# Editing a minibinder against a Jatrophihabitans response regulator

The target was a response regulator transcription factor from Jatrophihabitans sp., possibly a single domain of it. Its binding site combined a largely nonpolar helical surface, a cluster of aspartates and a neighbouring proline-containing loop.

Target sequence: MTYTERPARLLVVEDDDDIRALFSATLHGAGYRPQVASSGQQALDQAGELVPDLVISDVSMPGLSGLDVCRALKAEPRTAATVVLLISALCTEQDREAGLQAGADDYLTKPIRPAVLVERVRSLLGALA

Starting minibinder, 75 residues: MSDYREESLEILLELIKMIIKEIEEEEDEEEKENLKELLKIAIKIYQKVQKNDNESKLEQLFWFLEYLKNNFASQ

Here is the predicted structure of the unmutated complex.
Amino acid sequence: MTYTERPARLLVVEDDDDIRALFSATLHGAGYRPQVASSGQQALDQAGELVPDLVISDVSMPGLSGLDVCRALKAEPRTAATVVLLISALCTEQDREAGLQAGADDYLTKPIRPAVLVERVRSLLGALA
Amino acid sequence: MSDYREESLEILLELIKMIIKEIEEEEDEEEKENLKELLKIAIKIYQKVQKNDNESKLEQLFWFLEYLKNNFASQ
């Protein structure tokens, strides 16, 4: 039965070890069991197997950016339905528009309030149901 | 220097003490391992925060540490 509820498949992409650990711990405390990736390339490799419901990715990362990750996920049929939440220190309207043009479903600016992150994740996953 | 460094260090010390206590009381082996991993992370972050000069990172760390502390063991 493909409609039987299953645990949400989350992937957190963040190159900073400390921020990645805290995002993961916060989501774990909220009842999720996210996978983590420390780079855009690792995220794409993991997403190919996991097929996440939601990817939470920092935009500014060495190598592949969060925009690159978003574009790649949306371009691949296997992950095209994956919801993407981008997180960035960049706060201009043009930066937000770039995220939307890459196919992102939502965009948050740093510093992120943890309650807002949790609420946004629940909302994005709820829209899938 | 911002107050976030000093406040983050204080919260981290409190979190470390709380995590150690929870490890001692936890009977589920899988949850105990999760707590031990969180402890390692908290100690590592404590050491890094002492030397961190990035104000925006310190602010982000503070927000998440405060949230984790306030929600720790509230279950």

All structures and outcomes here were computed, and none was checked by experiment. Each step made one edit to the parent sequence, meaning the best binder design up to that point.

## Step 1: Gln60Phe

Gln60, on binder helix 3, touched the target's Ile19, Pro111 and Ile112 and hydrogen-bonded to the Ile112 backbone. With phenylalanine there, the design was less likely to bind, by the model, and the edit was dropped. The variant could not be placed reliably on the target, perhaps because the ring cannot supply that hydrogen bond.

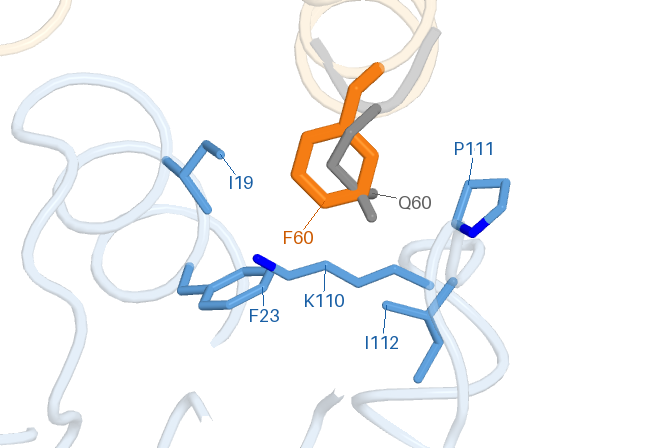
Gln60Phe, with the old side chain in gray, the new one in orange, and target residues including Ile19, Pro111 and Ile112 in blue. Here and below, any dashes link polar atoms that lie close in one sampled model; the text follows the consensus of the predictions, so the two can differ.

## Step 2: Asn34Phe

Asn34, on binder helix 2, only grazed the target's His28. The model rated the phenylalanine variant more likely to bind, and it became the parent sequence. The ring lay against target Ala25 and His28, probably covering surface that the shorter, polar asparagine had left open.

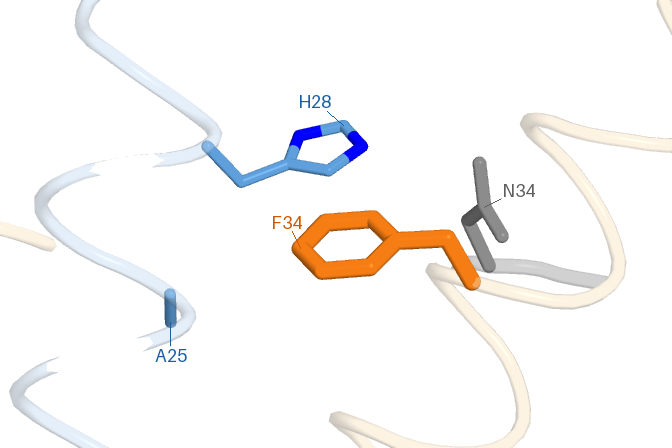
Asn34Phe beside target Ala25 and His28.

## Step 3: Lys57Ala

From a binder loop, Lys57 formed salt bridges with target Asp16 and Asp18 and touched Ile19. Trimming it to alanine made binding far less likely in the prediction, so lysine stayed. No dependable binding arrangement emerged, which suggested that a positive charge facing the aspartates helped to position the binder.

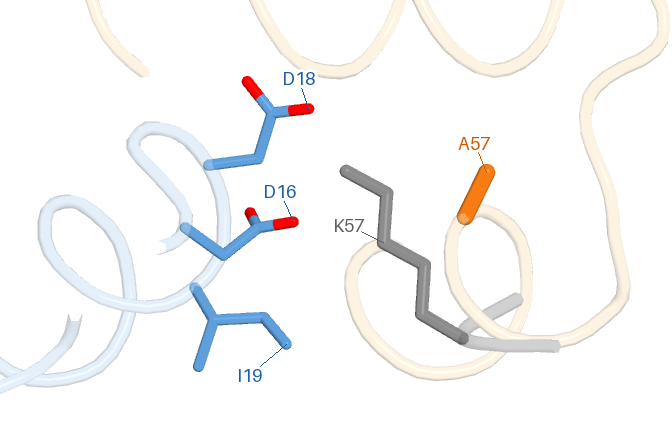
Lys57Ala, with the variant overlaid on the earlier design's pose, near target Asp16, Asp18 and Ile19.

## Step 4: Leu61Val

Leu61, on binder helix 3, rested against target Asp18, Ile19 and Leu22. By the model, the valine design was far more likely to bind, and the edit was carried forward. Val61 touched only target Leu22, while binder Lys48 gained contact with target Asp18. The shorter side chain may have let its neighbours settle better, though the contacts alone did not explain so large a gain.

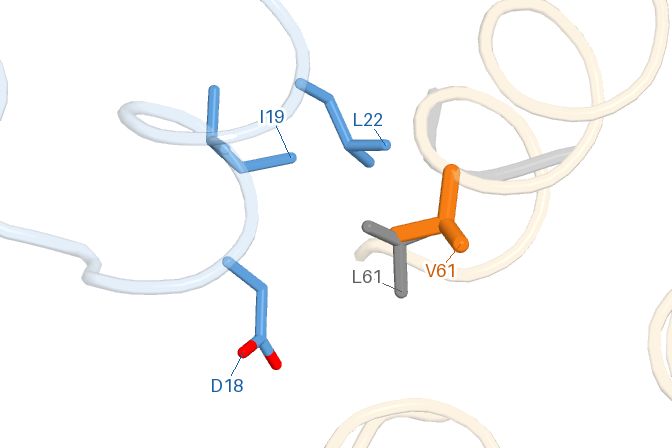
Leu61Val with target Asp18, Ile19 and Leu22.

## Step 5: Phe64Pro

The binder's Phe64 sat on helix 3 among target Leu22, Phe23, Thr26, Pro114 and Leu117. Proline lowered the computed likelihood of binding and was discarded. It no longer reached Thr26 or Leu117, and binder Gln60 lost its hydrogen bond to the target backbone. Proline fills less space and tends to distort helices, and either could have contributed.

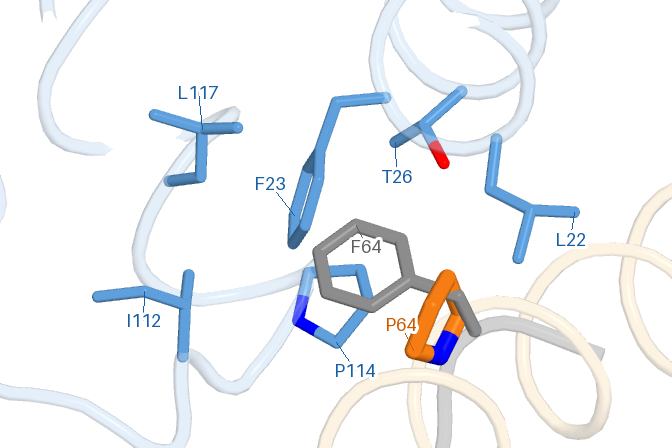
Phe64Pro among target Leu22, Phe23, Thr26, Pro114 and Leu117.

## Step 6: Glu31Phe

Glu31, on binder helix 2, made a hydrogen bond to target His28 and a salt bridge with Arg33. This variant was predicted to be far less likely to bind, leaving the parent sequence unchanged. Phe31 found no lasting contact with the target, so this polar edge of the site apparently suited a carboxylate better than a nonpolar ring.

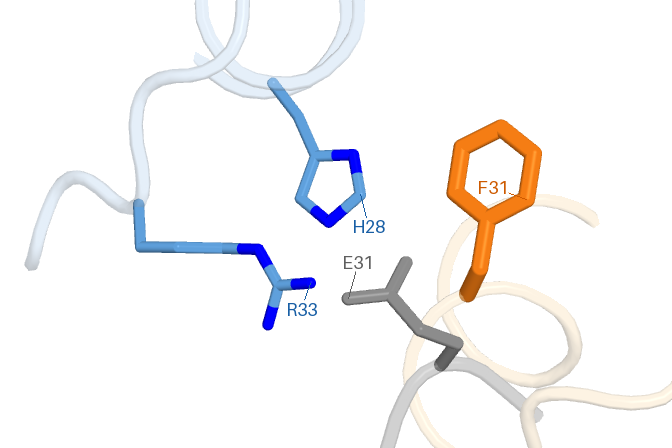
Glu31Phe near target His28 and Arg33.

## Step 7: Ile45Trp

Ile45, also on binder helix 2, leaned on target Asp18 and Leu22. The model judged binding less likely with tryptophan, and isoleucine was retained. Trp45 touched and hydrogen-bonded to Asp18 but gave up Leu22. The new polar bond seemingly did not repay the lost nonpolar packing.

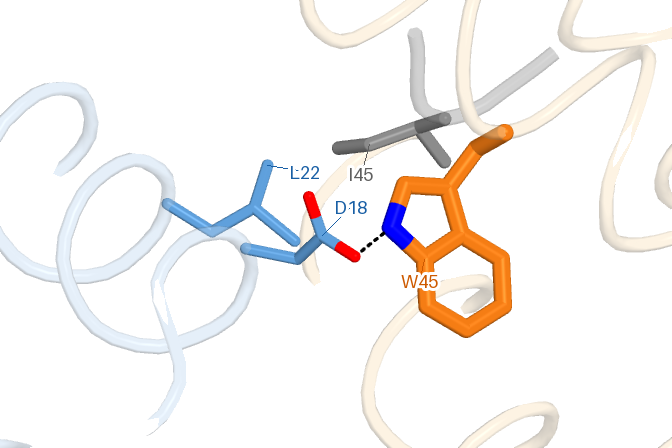
Ile45Trp next to target Asp18 and Leu22.

## Step 8: Ile41Leu

Ile41, on binder helix 2, contacted only the target's Ala21. Leucine made the design more likely to bind, by the model, and joined the parent sequence. Leu41 kept Ala21 and also reached target Leu22. Leucine is the same size as isoleucine but branches farther from the backbone, a shape that probably fitted this patch better.

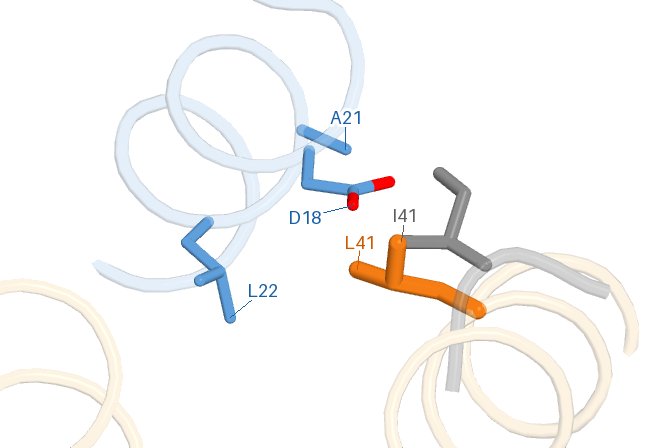
Ile41Leu with target Asp18, Ala21 and Leu22.

## Step 9: Tyr67Leu

Tyr67, on binder helix 3, spanned target Thr26, Pro114 and Ala115. Predicted binding became far less likely with leucine, which was not kept. Leu67 touched Pro114 alone, suggesting that the broad aromatic ring was needed to bridge this part of the site.

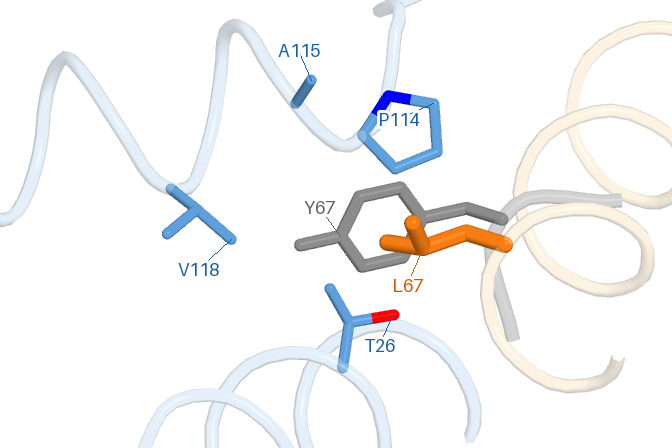
Tyr67Leu near target Thr26, Pro114, Ala115 and Val118.

## Step 10: Gln60Met

Binder Gln60 lay against target Ile19, Pro111 and Ile112, still hydrogen-bonded to the Ile112 backbone. The model found the methionine design far less likely to bind, and it was set aside. Met60 touched target Ile19, Phe23 and Pro111 without that bond. Since methionine is similar in length to glutamine, the missing amide was the likely cause.

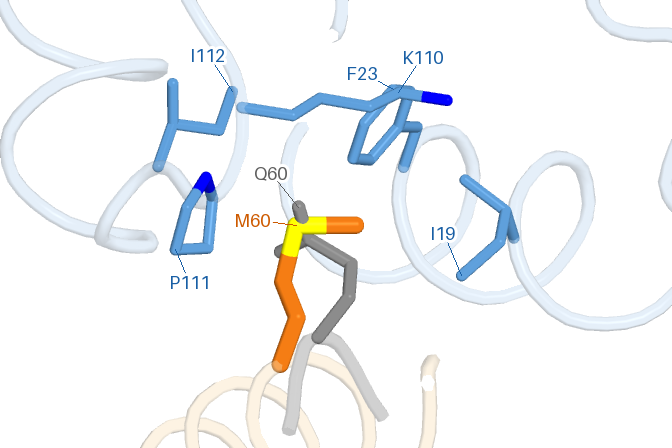
Gln60Met among target Ile19, Phe23, Pro111 and Ile112.

## Step 11: Trp63Glu

Trp63, on binder helix 3, covered target Pro111, Ile112, Arg113 and Pro114. Glutamate left the design far less likely to bind in the model, so tryptophan remained. Glu63 formed a salt bridge with Arg113 but lost the packing along that stretch. A charge pair was presumably a poor substitute for a large ring against prolines.

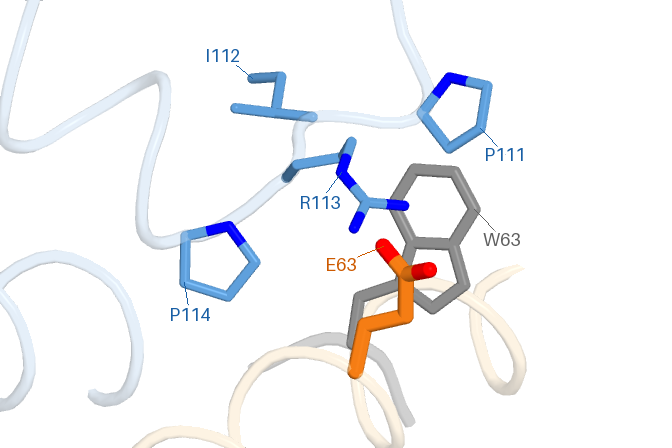
Trp63Glu alongside target Pro111, Ile112, Arg113 and Pro114.

## Step 12: Ser56Met

Ser56, in a binder loop, had no consistent contact with the target. By the model, the methionine variant was about as likely to bind as the parent sequence, which stayed as it was. Met56 did not engage the target either, which probably explained the lack of effect.

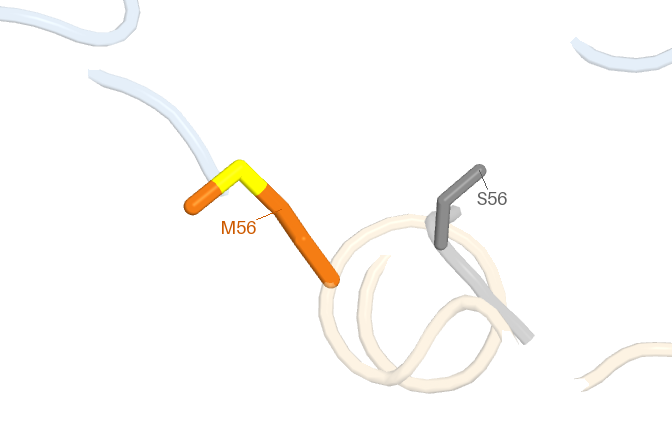
Ser56Met, with the old binder overlaid on the new pose and no target residue near enough to draw.

## Step 13: Gln60Trp

This edit put a bulky ring where binder Gln60 met target Ile19 and Pro111 and bonded to the Ile112 backbone. Binding was computed to be far less likely, and glutamine stayed. Trp60 reached target Ile19, Phe23, Lys110 and Pro111, but the wider contact apparently could not replace the hydrogen bond.

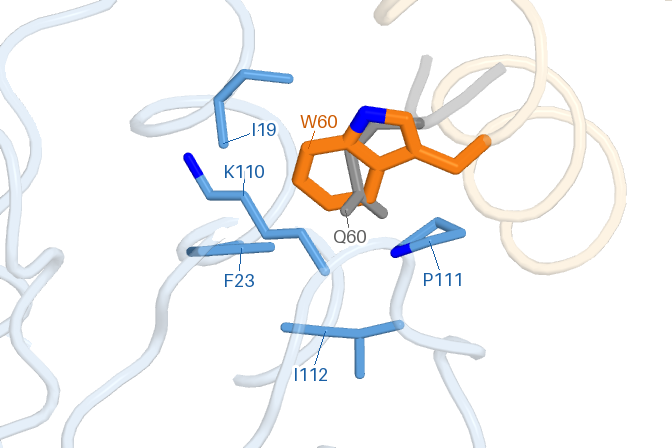
Gln60Trp with target Ile19, Phe23, Lys110, Pro111 and Ile112.

## Step 14: Gln60Leu

Here a compact nonpolar side chain replaced binder Gln60, the partner of target Ile19, Pro111 and the Ile112 backbone. The result was far less likely to bind, according to the model, and was dropped. Leu60 kept only Ile19. Like the other replacements here, it lacked the amide that seemed to anchor the target's loop.

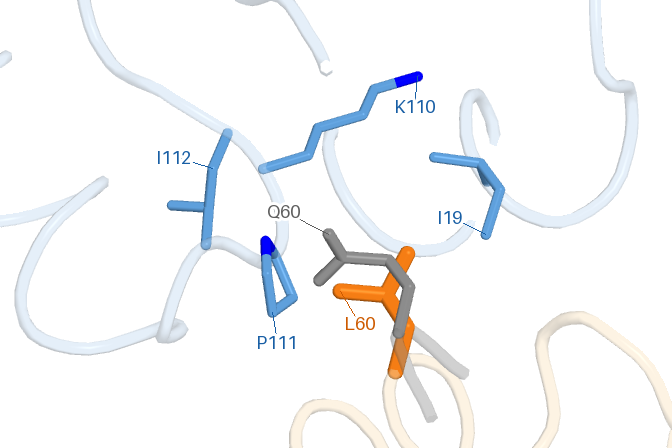
Gln60Leu near target Ile19, Lys110, Pro111 and Ile112.

## Step 15: Lys48Trp

Lys48, on binder helix 2, formed a salt bridge with target Asp18. With tryptophan, the modelled likelihood of binding fell sharply, and lysine was kept. Trp48 merely brushed Asp18, so the cost probably came from removing a positive charge beside the acidic cluster.

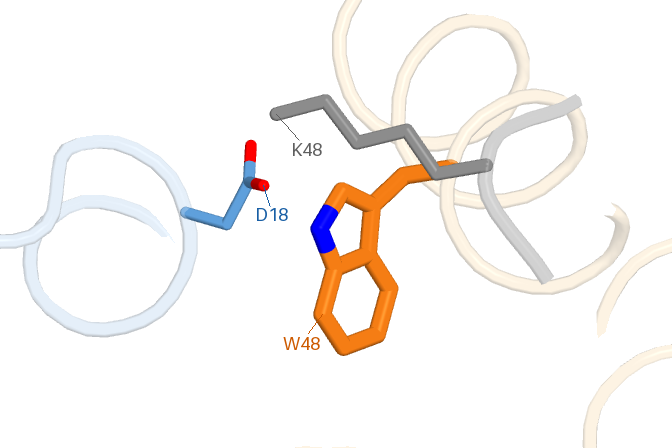
Lys48Trp beside target Asp18.

## Step 16: Val61Met

The binder's Val61 touched target Leu22. Lengthening it to methionine made binding less likely, by the model, and valine remained. Met61 also touched Leu22, so the contacts offered little explanation. With both leucine and methionine trailing valine, the position appeared to prefer a short side chain.

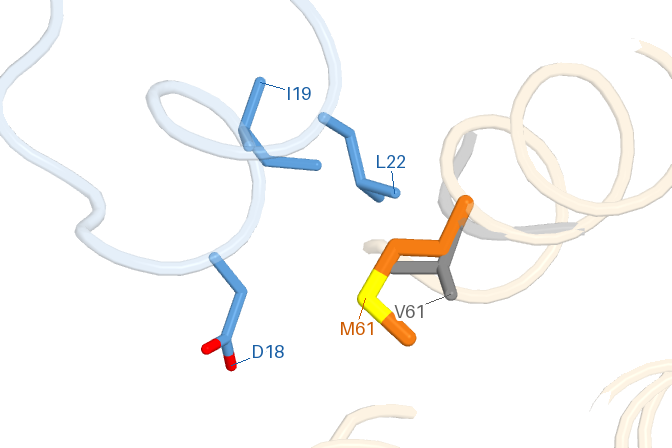
Val61Met with target Asp18, Ile19 and Leu22.

## Step 17: Ile45Tyr

Binder Ile45 still rested on target Asp18 and Leu22. The tyrosine design came out far less likely to bind in the prediction and was not adopted. Like tryptophan, Tyr45 hydrogen-bonded to Asp18 and lost Leu22. Binder Lys48 also lost its salt bridge to target Asp18, which may explain the larger penalty.

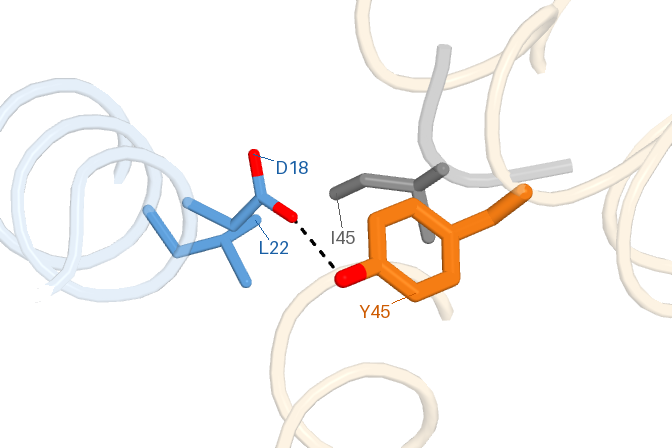
Ile45Tyr next to target Asp18 and Leu22.

## The design with Asn34Phe, Ile41Leu and Leu61Val

The best design carried these three edits and was, by the model, far more likely to bind than the starting minibinder. Its interface was predicted with confidence.

Final sequence: MSDYREESLEILLELIKMIIKEIEEEEDEEEKEFLKELLKLAIKIYQKVQKNDNESKLEQVFWFLEYLKNNFASQ

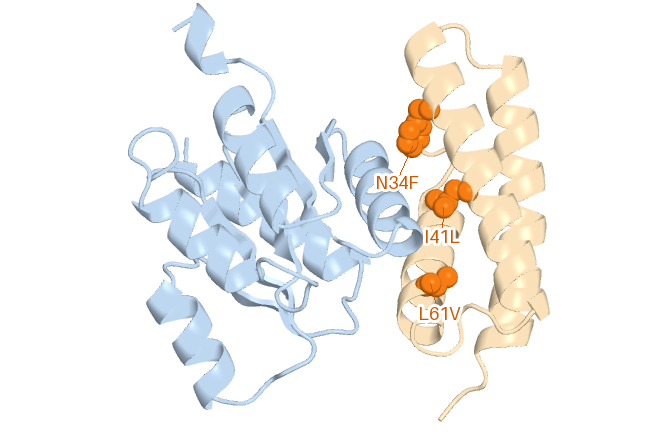
The final complex, with the target in pale blue, the binder in pale orange, and the Asn34Phe, Ile41Leu and Leu61Val side chains as orange spheres.

## What the predictions favored

Around target Ala21 and Leu22, the predictions favored aliphatic binder residues of particular shapes: leucine at 41, isoleucine at 45 and the shorter valine at 61. Aromatic rings suited the surrounding surface, with binder Phe34 on target Ala25 and His28, and binder Trp63, Phe64 and Tyr67 gathered around target Pro114.

The favored polar contacts were specific. Binder Lys48 and Lys57 supplied positive charge to the target's aspartates, binder Glu31 paired with target His28 and Arg33, and binder Gln60 offered its amide to the target's Ile112 backbone.

The changes to avoid, by the model, were nonpolar replacements for those polar residues, aromatic rings at binder position 45, longer side chains at 61, and removal of the rings at 63, 64 and 67. A new hydrogen bond or salt bridge did not help when it came at the expense of existing nonpolar packing.